Nanobody variants against a bacterial STAS domain-containing protein

The target is a bacterial STAS domain-containing protein: MPVTSTVSANGKDITIKITGRFDFAVQNEFRDCYHGIDPDDGASFTIDMNKASYMDSSALGMLLMMREHLGGNSANITISNSSADISNILTVANFQSLFKIA

The starting binder is a nanobody, numbered sequentially along its chain: QVQLQESGGGLVQPGSSLRLSCAASGFTFDKYNMHWVRQAPGKGPEWVSIILAKGSAKNYATSVKGRFSISRDNPSKTLYLQMNSLRPEDSAVYYCARARRGAGSDPDDVDYQYRGQGTQVTVSS

Here is the predicted structure of the unmutated complex.
């Protein structure tokens, strides 16, 4: 599965795992991982890039849409385990100012 | 009024399967995470499983992982628990429970309000 998610027992810690390409082709699958979550519930999200091989500008837009849905500046989103290439894309886009990068 | 009604329990032999259902009414079902909880005689409640409101993610207690599967059908306002490879230690009254919403919950504690009357599962030879 190119995009999957898990949740903690209390429902507040959600991990979205990206496998392979993170681009527009997985837009619906990615949105479905967060779209039903009310920002007032205070959930934290981790986007685990450990198995992600590629990311482009459409994926950057998808991350921004996620952030806005979850409350913008109050959203609690961490991007973790990025490859060197993906980390560089995130840094060039200044995403460290919008997301926690781990 | 919030109502949850569990069904599908019974007396079965070890290794059998059962499918529990939970019919929900009186609230907007697709806005709430849902849990299964069980309670054996003389023990406190034991958390079994959670499913998120839209069904996007699930989790299980270690004791049931790989054997039990939680699911939901939001149009019919029904929660399910498929229980495979049942063991005598799975014997308990099983309850569905609606998760409490909002900030302030302890992240290490399962926090829910409202549960149904329960359905008895007994695994014995």
């Amino acid at each position: 599965m190119p995009v999957t998610s898990t949740v903690s027992a209390n429902g507040k810690d959600i991990t979205i795992k990206i496998t392979g390409r993170f681009d527009f082709a997985v837009q619906n699958e990615f949105r479905d991982c967060y779209h039903g979550i009310d920002p007032d519930d205070g959930a934290s999200f981790t986007i685990d890039m450990n198995k992600a091989s590629y990311m482009d500008s459409s994926a950057l837009g998808m991350l921004l849409m996620m952030r806005e849905h979850l409350g913008g500046n109050s959203a609690n989103i961490t991007i973790s385990n990025s490859s060197a290439d993906i980390s560089n894309i995130l840094t060039v886009a200044n995403f460290q100012s919008l997301f926690k990068i781990a | 009024q919030v109502q949850l009604q569990e069904s599908g329990g019974g007396l079965v032999q070890p290794g059998s399967s059962l499918r529990l259902s939970c019919a929900a009414s009186g609230f907007t079902f697709d806005k709430y995470n849902m849990h299964w909880v069980r309670q054996a005689p003389g023990k406190g409640p034991e958390w079994v499983s959670i499913i998120l409101a839209k069904g996007s993610a699930k989790n299980y207690a270690t004791s049931v992982k790989g054997r039990f599967s939680i699911s939901r059908d939001n149009p019919s306002k029904t929660l399910y628990l498929q229980m495979n490879s049942l063991r005598p230690e799975d014997s308990a009254v099983y309850y569905c429970a609606r998760a409490r919403r909002g900030a302030g919950s302890d992240p290490d504690d399962v926090d829910y309000q409202y549960r149904g009357q329960g359905t008895q599962v007994t695994v014995s030879s």

All structures and binding changes described here are the predictions of a computational model, not measurements.

The first mutant changes binder leucine 52 to methionine and glycine 102 to glutamate, and its predicted interaction with the target is greatly weakened. In the starting design, Leu52 in CDR2 rests against target Val7 and Ile14, while the backbone of Gly102 in CDR3 hydrogen bonds to target Lys12 and Asp41. The mutant has no reliable bound pose, and the loss cannot be divided between its mutations. The starting design remains the reference, the best design so far.

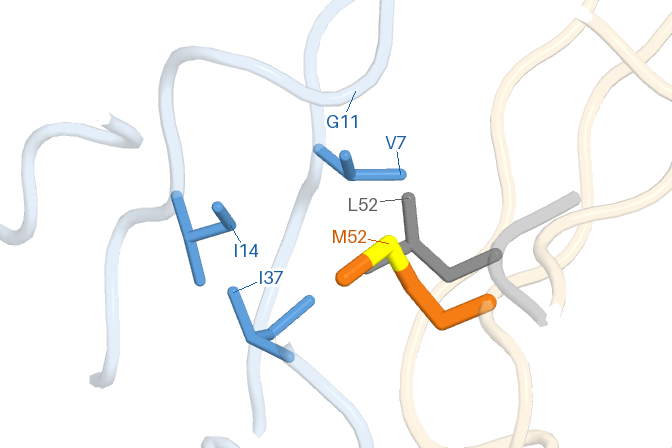
Leucine 52 to methionine, with the old side chain in gray, the new one in orange, and target Val7, Gly11, Ile14 and Ile37 in blue. Each close-up shows one of several predicted models, with close polar atoms joined by dashes; the discussion ignores those that don't recur across predictions.

Judged against the reference, changing arginine 101 to isoleucine and alanine 103 to lysine in CDR3 diminishes predicted binding. Binder Arg101 forms salt bridges with target Asp38 and Asp41, whereas Ala103 only grazes target Lys12 and Asp40. Isoleucine cannot pair with that acidic patch, which is a plausible cause, but the mutant's placement is uncertain and neither mutation is tested alone. Both are dropped.

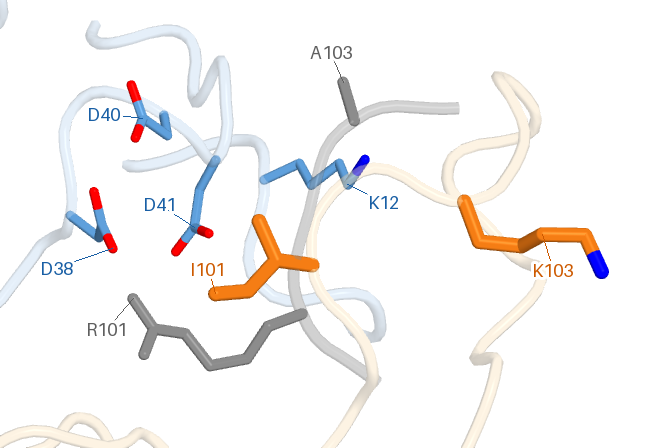
Arginine 101 to isoleucine and alanine 103 to lysine, with target Lys12, Asp38, Asp40 and Asp41.

Carrying glycine 104 to arginine in CDR3, the binder is predicted to interact more strongly than the reference. The glycine lightly touches target Lys12, and the arginine only brushes target Asn10 and Lys12. Nearby, however, binder Asp106 gains a backbone hydrogen bond to target Asn10, and binder Pro107 now bonds to that residue backbone to backbone. The benefit may therefore come from how the loop settles. This mutant becomes the reference.

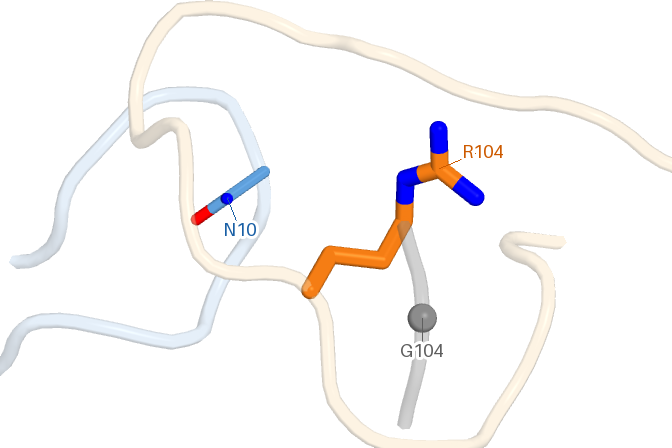
Glycine 104 to arginine near target Asn10, with the old binder laid onto the new pose.

With asparagine 59 changed to valine in CDR2, modelled binding is far worse. Binder Asn59 lies against target Val7 and hydrogen bonds to its backbone. A valine side chain has no polar group to offer this strand, which probably accounts for the loss, although the mutant gives no trustworthy pose to confirm it. Asn59 stays.

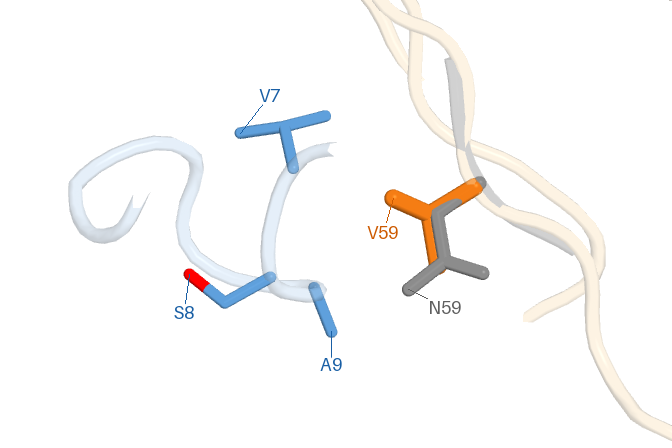
Asparagine 59 to valine, laid onto the earlier design's pose, with target Val7, Ser8 and Ala9.

Mutating leucine 52 to tyrosine sharply decreases the binder's predicted affinity. Leucine fits against the aliphatic side chains of target Val7 and Ile14, while the tyrosine mutant cannot be placed with confidence. A rigid ring with a polar hydroxyl may suit this hydrophobic spot poorly. The reference is unchanged.

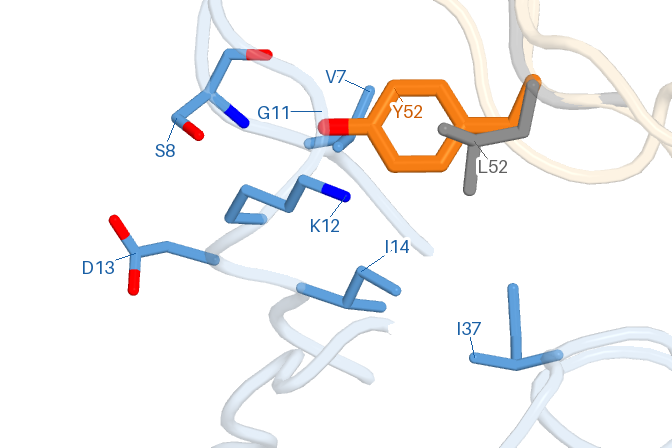
Leucine 52 to tyrosine, laid onto the earlier design's pose, with target residues including Val7, Gly11, Ile14 and Ile37.

In the glutamine 113 to aspartate mutant, the computed interaction is strengthened. This CDR3 position makes no lasting contact with the target before or after gaining its negative charge, so the contacts do not explain the result. Asp113 joins the reference.

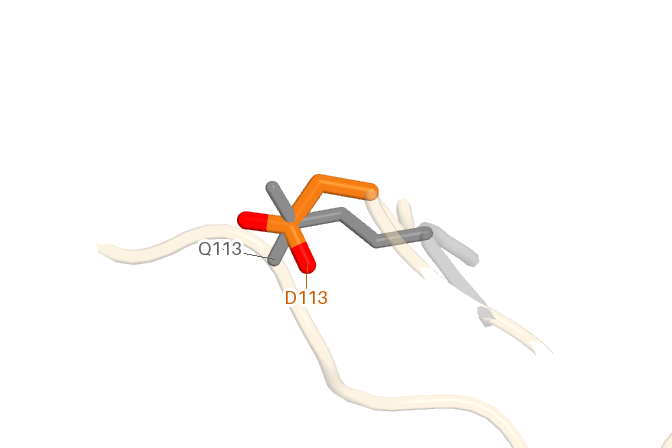
Glutamine 113 to aspartate, with no target residue close enough to draw.

Relative to the reference, serine 56 to lysine in CDR2 confers weaker predicted binding. The backbone of binder Ser56 hydrogen bonds to target Ser5, but lysine holds no steady contact, and binder Gly102 also loses its bond to target Lys12. Since these are backbone bonds, the long side chain may be disturbing how the loops sit. Ser56 is retained.

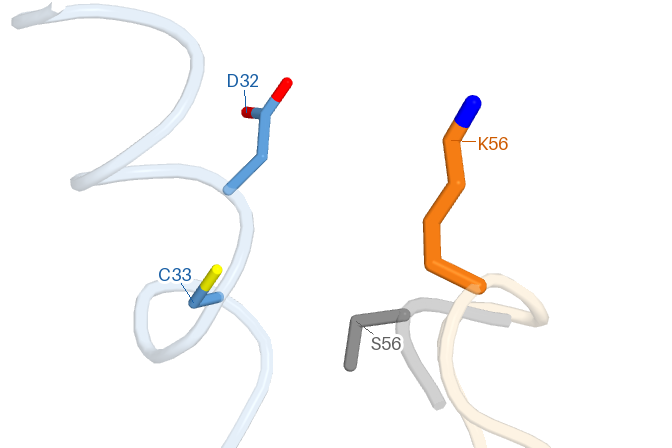
Serine 56 to lysine, with target Asp32 and Cys33.

Carrying lysine 54 to threonine in CDR2, the binder forms a stronger modelled interaction than the reference. Either residue lies against Gly36 in a target loop. A short, uncharged side chain may be easier to accommodate there, but the unchanged contact offers no clear explanation. Thr54 is carried forward.

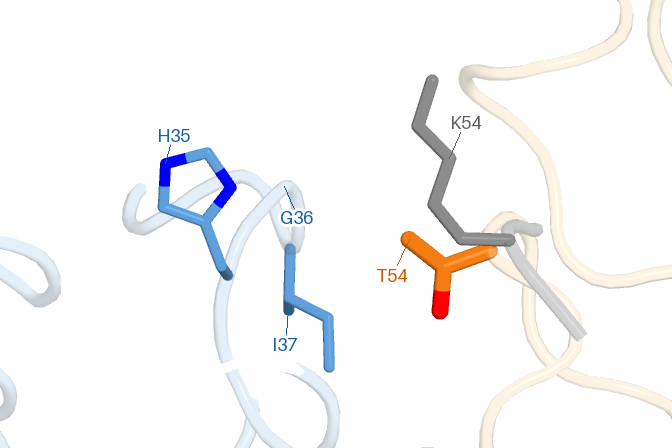
Lysine 54 to threonine, with target His35, Gly36 and Ile37.

With leucine 52 changed to phenylalanine, predicted binding is much worse. In the current reference, binder Leu52 nestles against target Val7, Gly11 and Ile14, whereas the mutant finds no dependable pose. Phenylalanine lacks tyrosine's hydroxyl and still fares badly, which suggests that the ring's bulk or shape is the difficulty. The mutation is set aside.

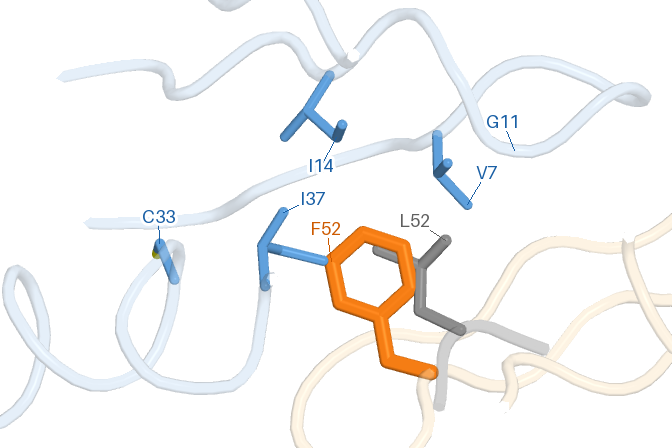
Leucine 52 to phenylalanine, with target Val7, Gly11, Ile14, Cys33 and Ile37.

Introducing leucine 52 to methionine on its own greatly decreases the expected affinity. Methionine still meets target Val7 and Ile14, but exchanges target Gly11 for Ile37. Taken with the aromatic mutants, this implies that hydrophobicity is insufficient and that the site prefers leucine's compact, branched shape. The reference keeps Leu52.

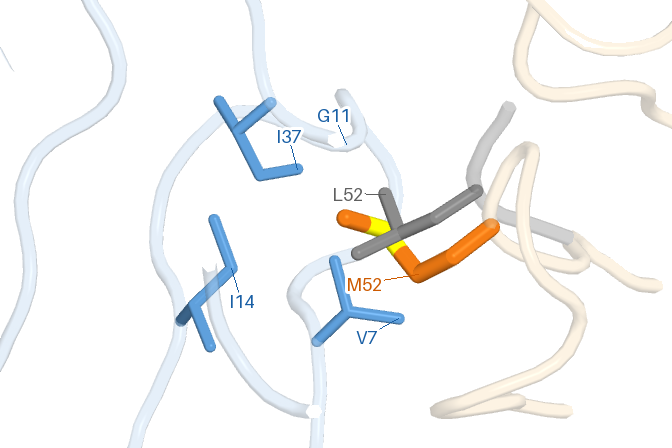
Leucine 52 to methionine, with target Val7, Gly11, Ile14 and Ile37.

In the mutant combining lysine 58 to serine in CDR2 with proline 107 to histidine in CDR3, the predicted interaction is strengthened. Binder position 58 only skims target Val7 in either form, and His107 keeps just a light touch on target Asn10 in place of proline's backbone bond. Elsewhere, binder Arg104 gains a hydrogen bond to the backbone of target Lys12.

The remaining changes look unfavorable. Binder Asp108 approaches the like-charged target Asp13, binder Leu52 leaves target Gly11, binder Arg101 loses its salt bridge to target Asp41, and binder Asp106 loses its bond to target Asn10. Closer engagement of Arg104 may outweigh these costs, though neither mutation can be credited separately. Both enter the reference.

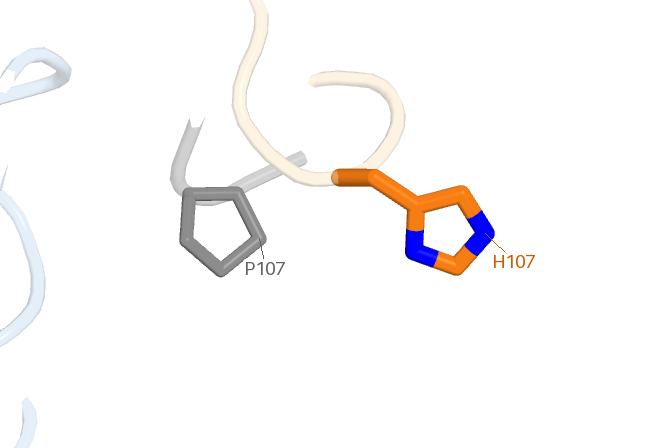
Proline 107 to histidine, with the old binder laid onto the new pose and no target residue close enough to draw.

Compared with this reference, glycine 102 to glutamine confers greatly diminished binding in the model. Glycine's backbone bonds to target Lys12 and Asp41 give way to faint contact with target Asp40 and Asp41. Binder Arg104 also loses its hydrogen bond to target Lys12 and the salt bridge it makes with target Asp13 in the reference. Binder Arg101 recovers its salt bridge to target Asp41, evidently without compensating. A side chain at 102 probably keeps the loop from lying close to the target. Gly102 stays.

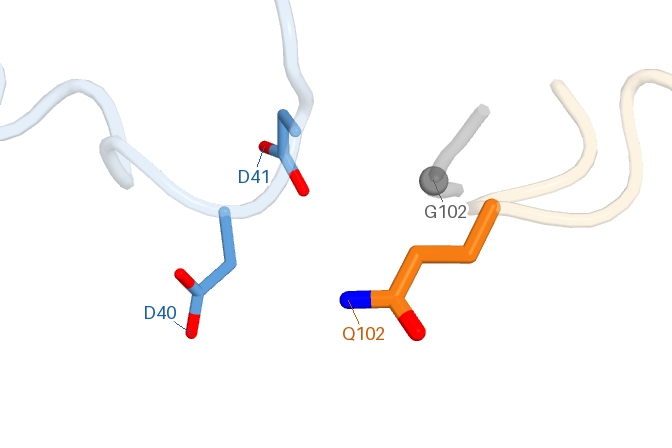
Glycine 102 to glutamine, with target Asp40 and Asp41.

Carrying asparagine 33 to glutamine in CDR1 and glycine 102 to arginine, the binder has a weaker predicted interaction than the reference. Binder Asn33 scarcely reaches target Gly11 and Asp41, while the longer glutamine rests on Gly11 and hydrogen bonds to its backbone. The salt bridge from binder Arg101 to target Asp41 returns, and binder Asp108 no longer sits close to target Asp13. Binder Arg102, however, loses glycine's backbone bonds and merely grazes target Asp40 and Asp41. That loss likely outweighs the gains, but Gln33 is not tested alone. Neither mutation is kept.

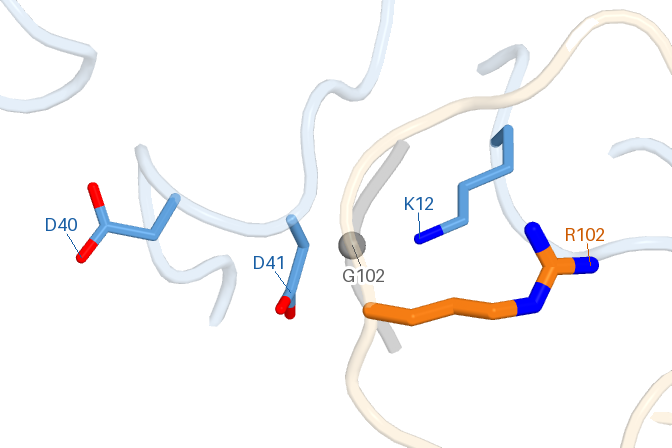
Glycine 102 to arginine, with target Lys12, Asp40 and Asp41.

With glycine 102 changed to alanine, computed binding is worse. Alanine preserves the backbone bond to target Lys12 but loses the one to target Asp41, which again pairs with binder Arg101. Binder Arg104 also stops resting against target Lys12. Even a methyl group seems to crowd the site or restrict a backbone shape open to glycine. The reference stands.

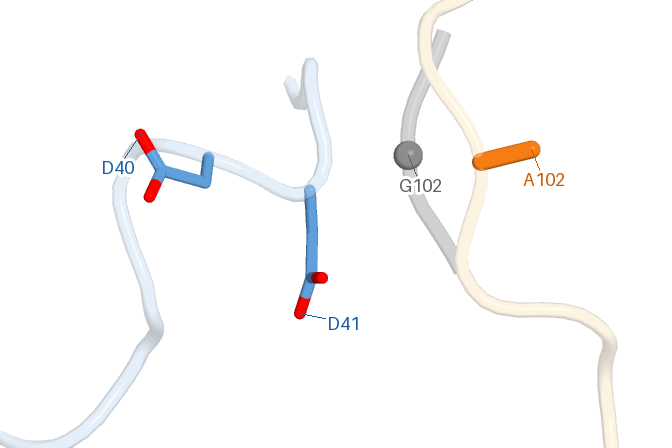
Glycine 102 to alanine, with target Asp40 and Asp41.

Introducing asparagine 59 to valine into the current reference causes a large drop in predicted affinity. As before, asparagine bonds to the backbone of target Val7, and the valine mutant has no reliable placement. The mutations adopted since then apparently do not make this bond dispensable, and Asn59 remains.

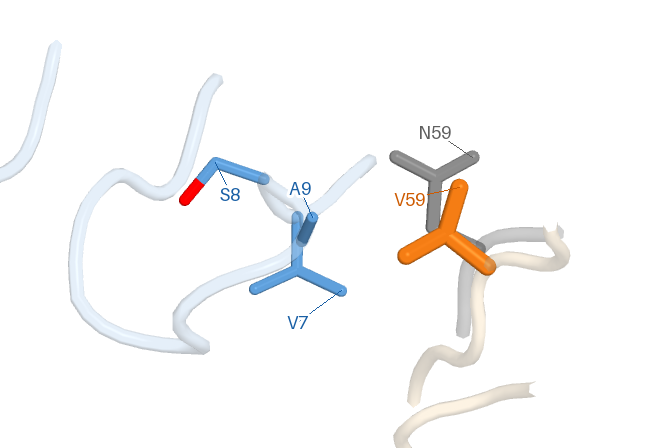
Asparagine 59 to valine, with target Val7, Ser8 and Ala9.

In the mutant pairing glycine 102 to lysine with histidine 107 to leucine, the modelled interaction is greatly weakened. Binder Lys102 lacks glycine's backbone bonds and hardly meets target Asp41, while Leu107 gives up histidine's light contact with target Asn10. Binder Arg104 loses its hold on target Lys12, although binder Arg101 regains its bridge to target Asp41. The mutations are not separated, but a positive charge near the target's aspartates appears to be no substitute for glycine. Both are discarded.

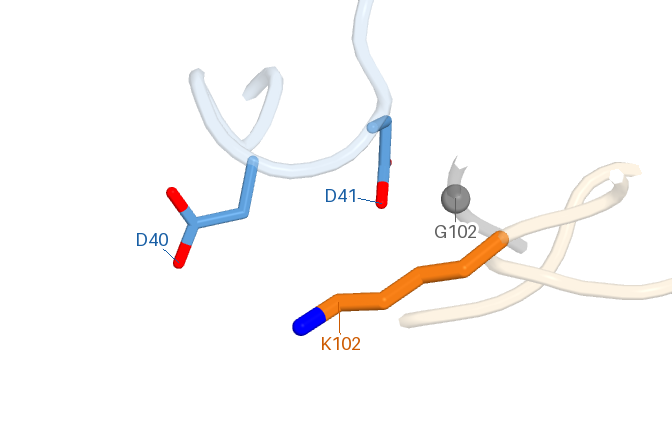
Glycine 102 to lysine, with target Asp40 and Asp41.

Judged against the reference, arginine 104 to tryptophan confers far poorer predicted binding. Binder Arg104 lies along target Lys12, hydrogen bonds to its backbone and forms a salt bridge with target Asp13. Tryptophan makes no persistent contact, suggesting that arginine's reach and charge matter more than bulk. Binder Arg101 pairs with target Asp41 again, and binder Asp108 is clear of target Asp13, but neither change rescues the mutant. Arg104 is retained.

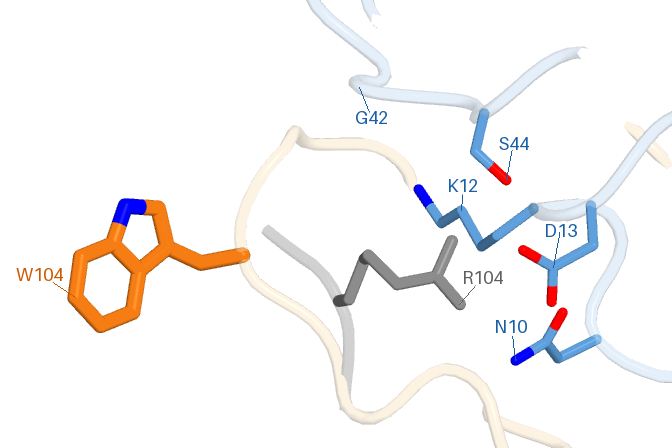
Arginine 104 to tryptophan, with target Asn10, Lys12, Asp13, Gly42 and Ser44.

The best design overall carries lysine 54 to threonine, lysine 58 to serine, glycine 104 to arginine, proline 107 to histidine and glutamine 113 to aspartate. It is predicted to bind far better than the starting design, through a confidently modelled interface.

Its sequence is: QVQLQESGGGLVQPGSSLRLSCAASGFTFDKYNMHWVRQAPGKGPEWVSIILATGSASNYATSVKGRFSISRDNPSKTLYLQMNSLRPEDSAVYYCARARRGARSDHDDVDYDYRGQGTQVTVSS

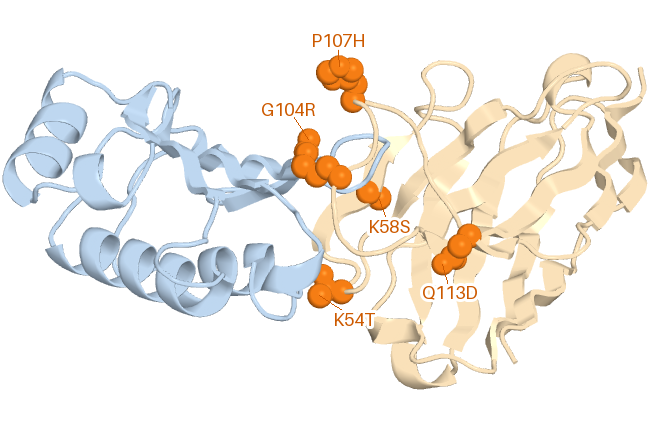
The whole final complex, with the target in pale blue, the binder in pale orange and the side chains that differ from the start as orange spheres.

The predictions favor a binder that follows the target closely from Ser5 to Ile14. In CDR2, that means leucine at 52 against target Val7 and Ile14, asparagine at 59 to bond with the Val7 backbone, and a small residue at 56, where serine's backbone meets target Ser5. Threonine is preferred over lysine at 54, beside target Gly36. Binder Ala57 lies along target Ser5 to Val7, and binder Trp47, Ile50 and Val110 gather around target Ala9, though these positions are not varied.

In CDR3, the predictions favor glycine at 102 for its backbone bonds to target Lys12 and Asp41, arginine at 104 for target Lys12 and Asp13, and, less certainly, arginine at 101 for target Asp38. Binder Asp113 helps without an evident contact, and Ser58 and His107 are supported only as a pair. The changes to avoid are aromatics or methionine at 52, lysine at 56, valine at 59, tryptophan at 104 and every side chain tried at 102. A salt bridge from binder Arg101 to target Asp41 is a poor guide by itself, since it appears in several mutants predicted to bind more weakly.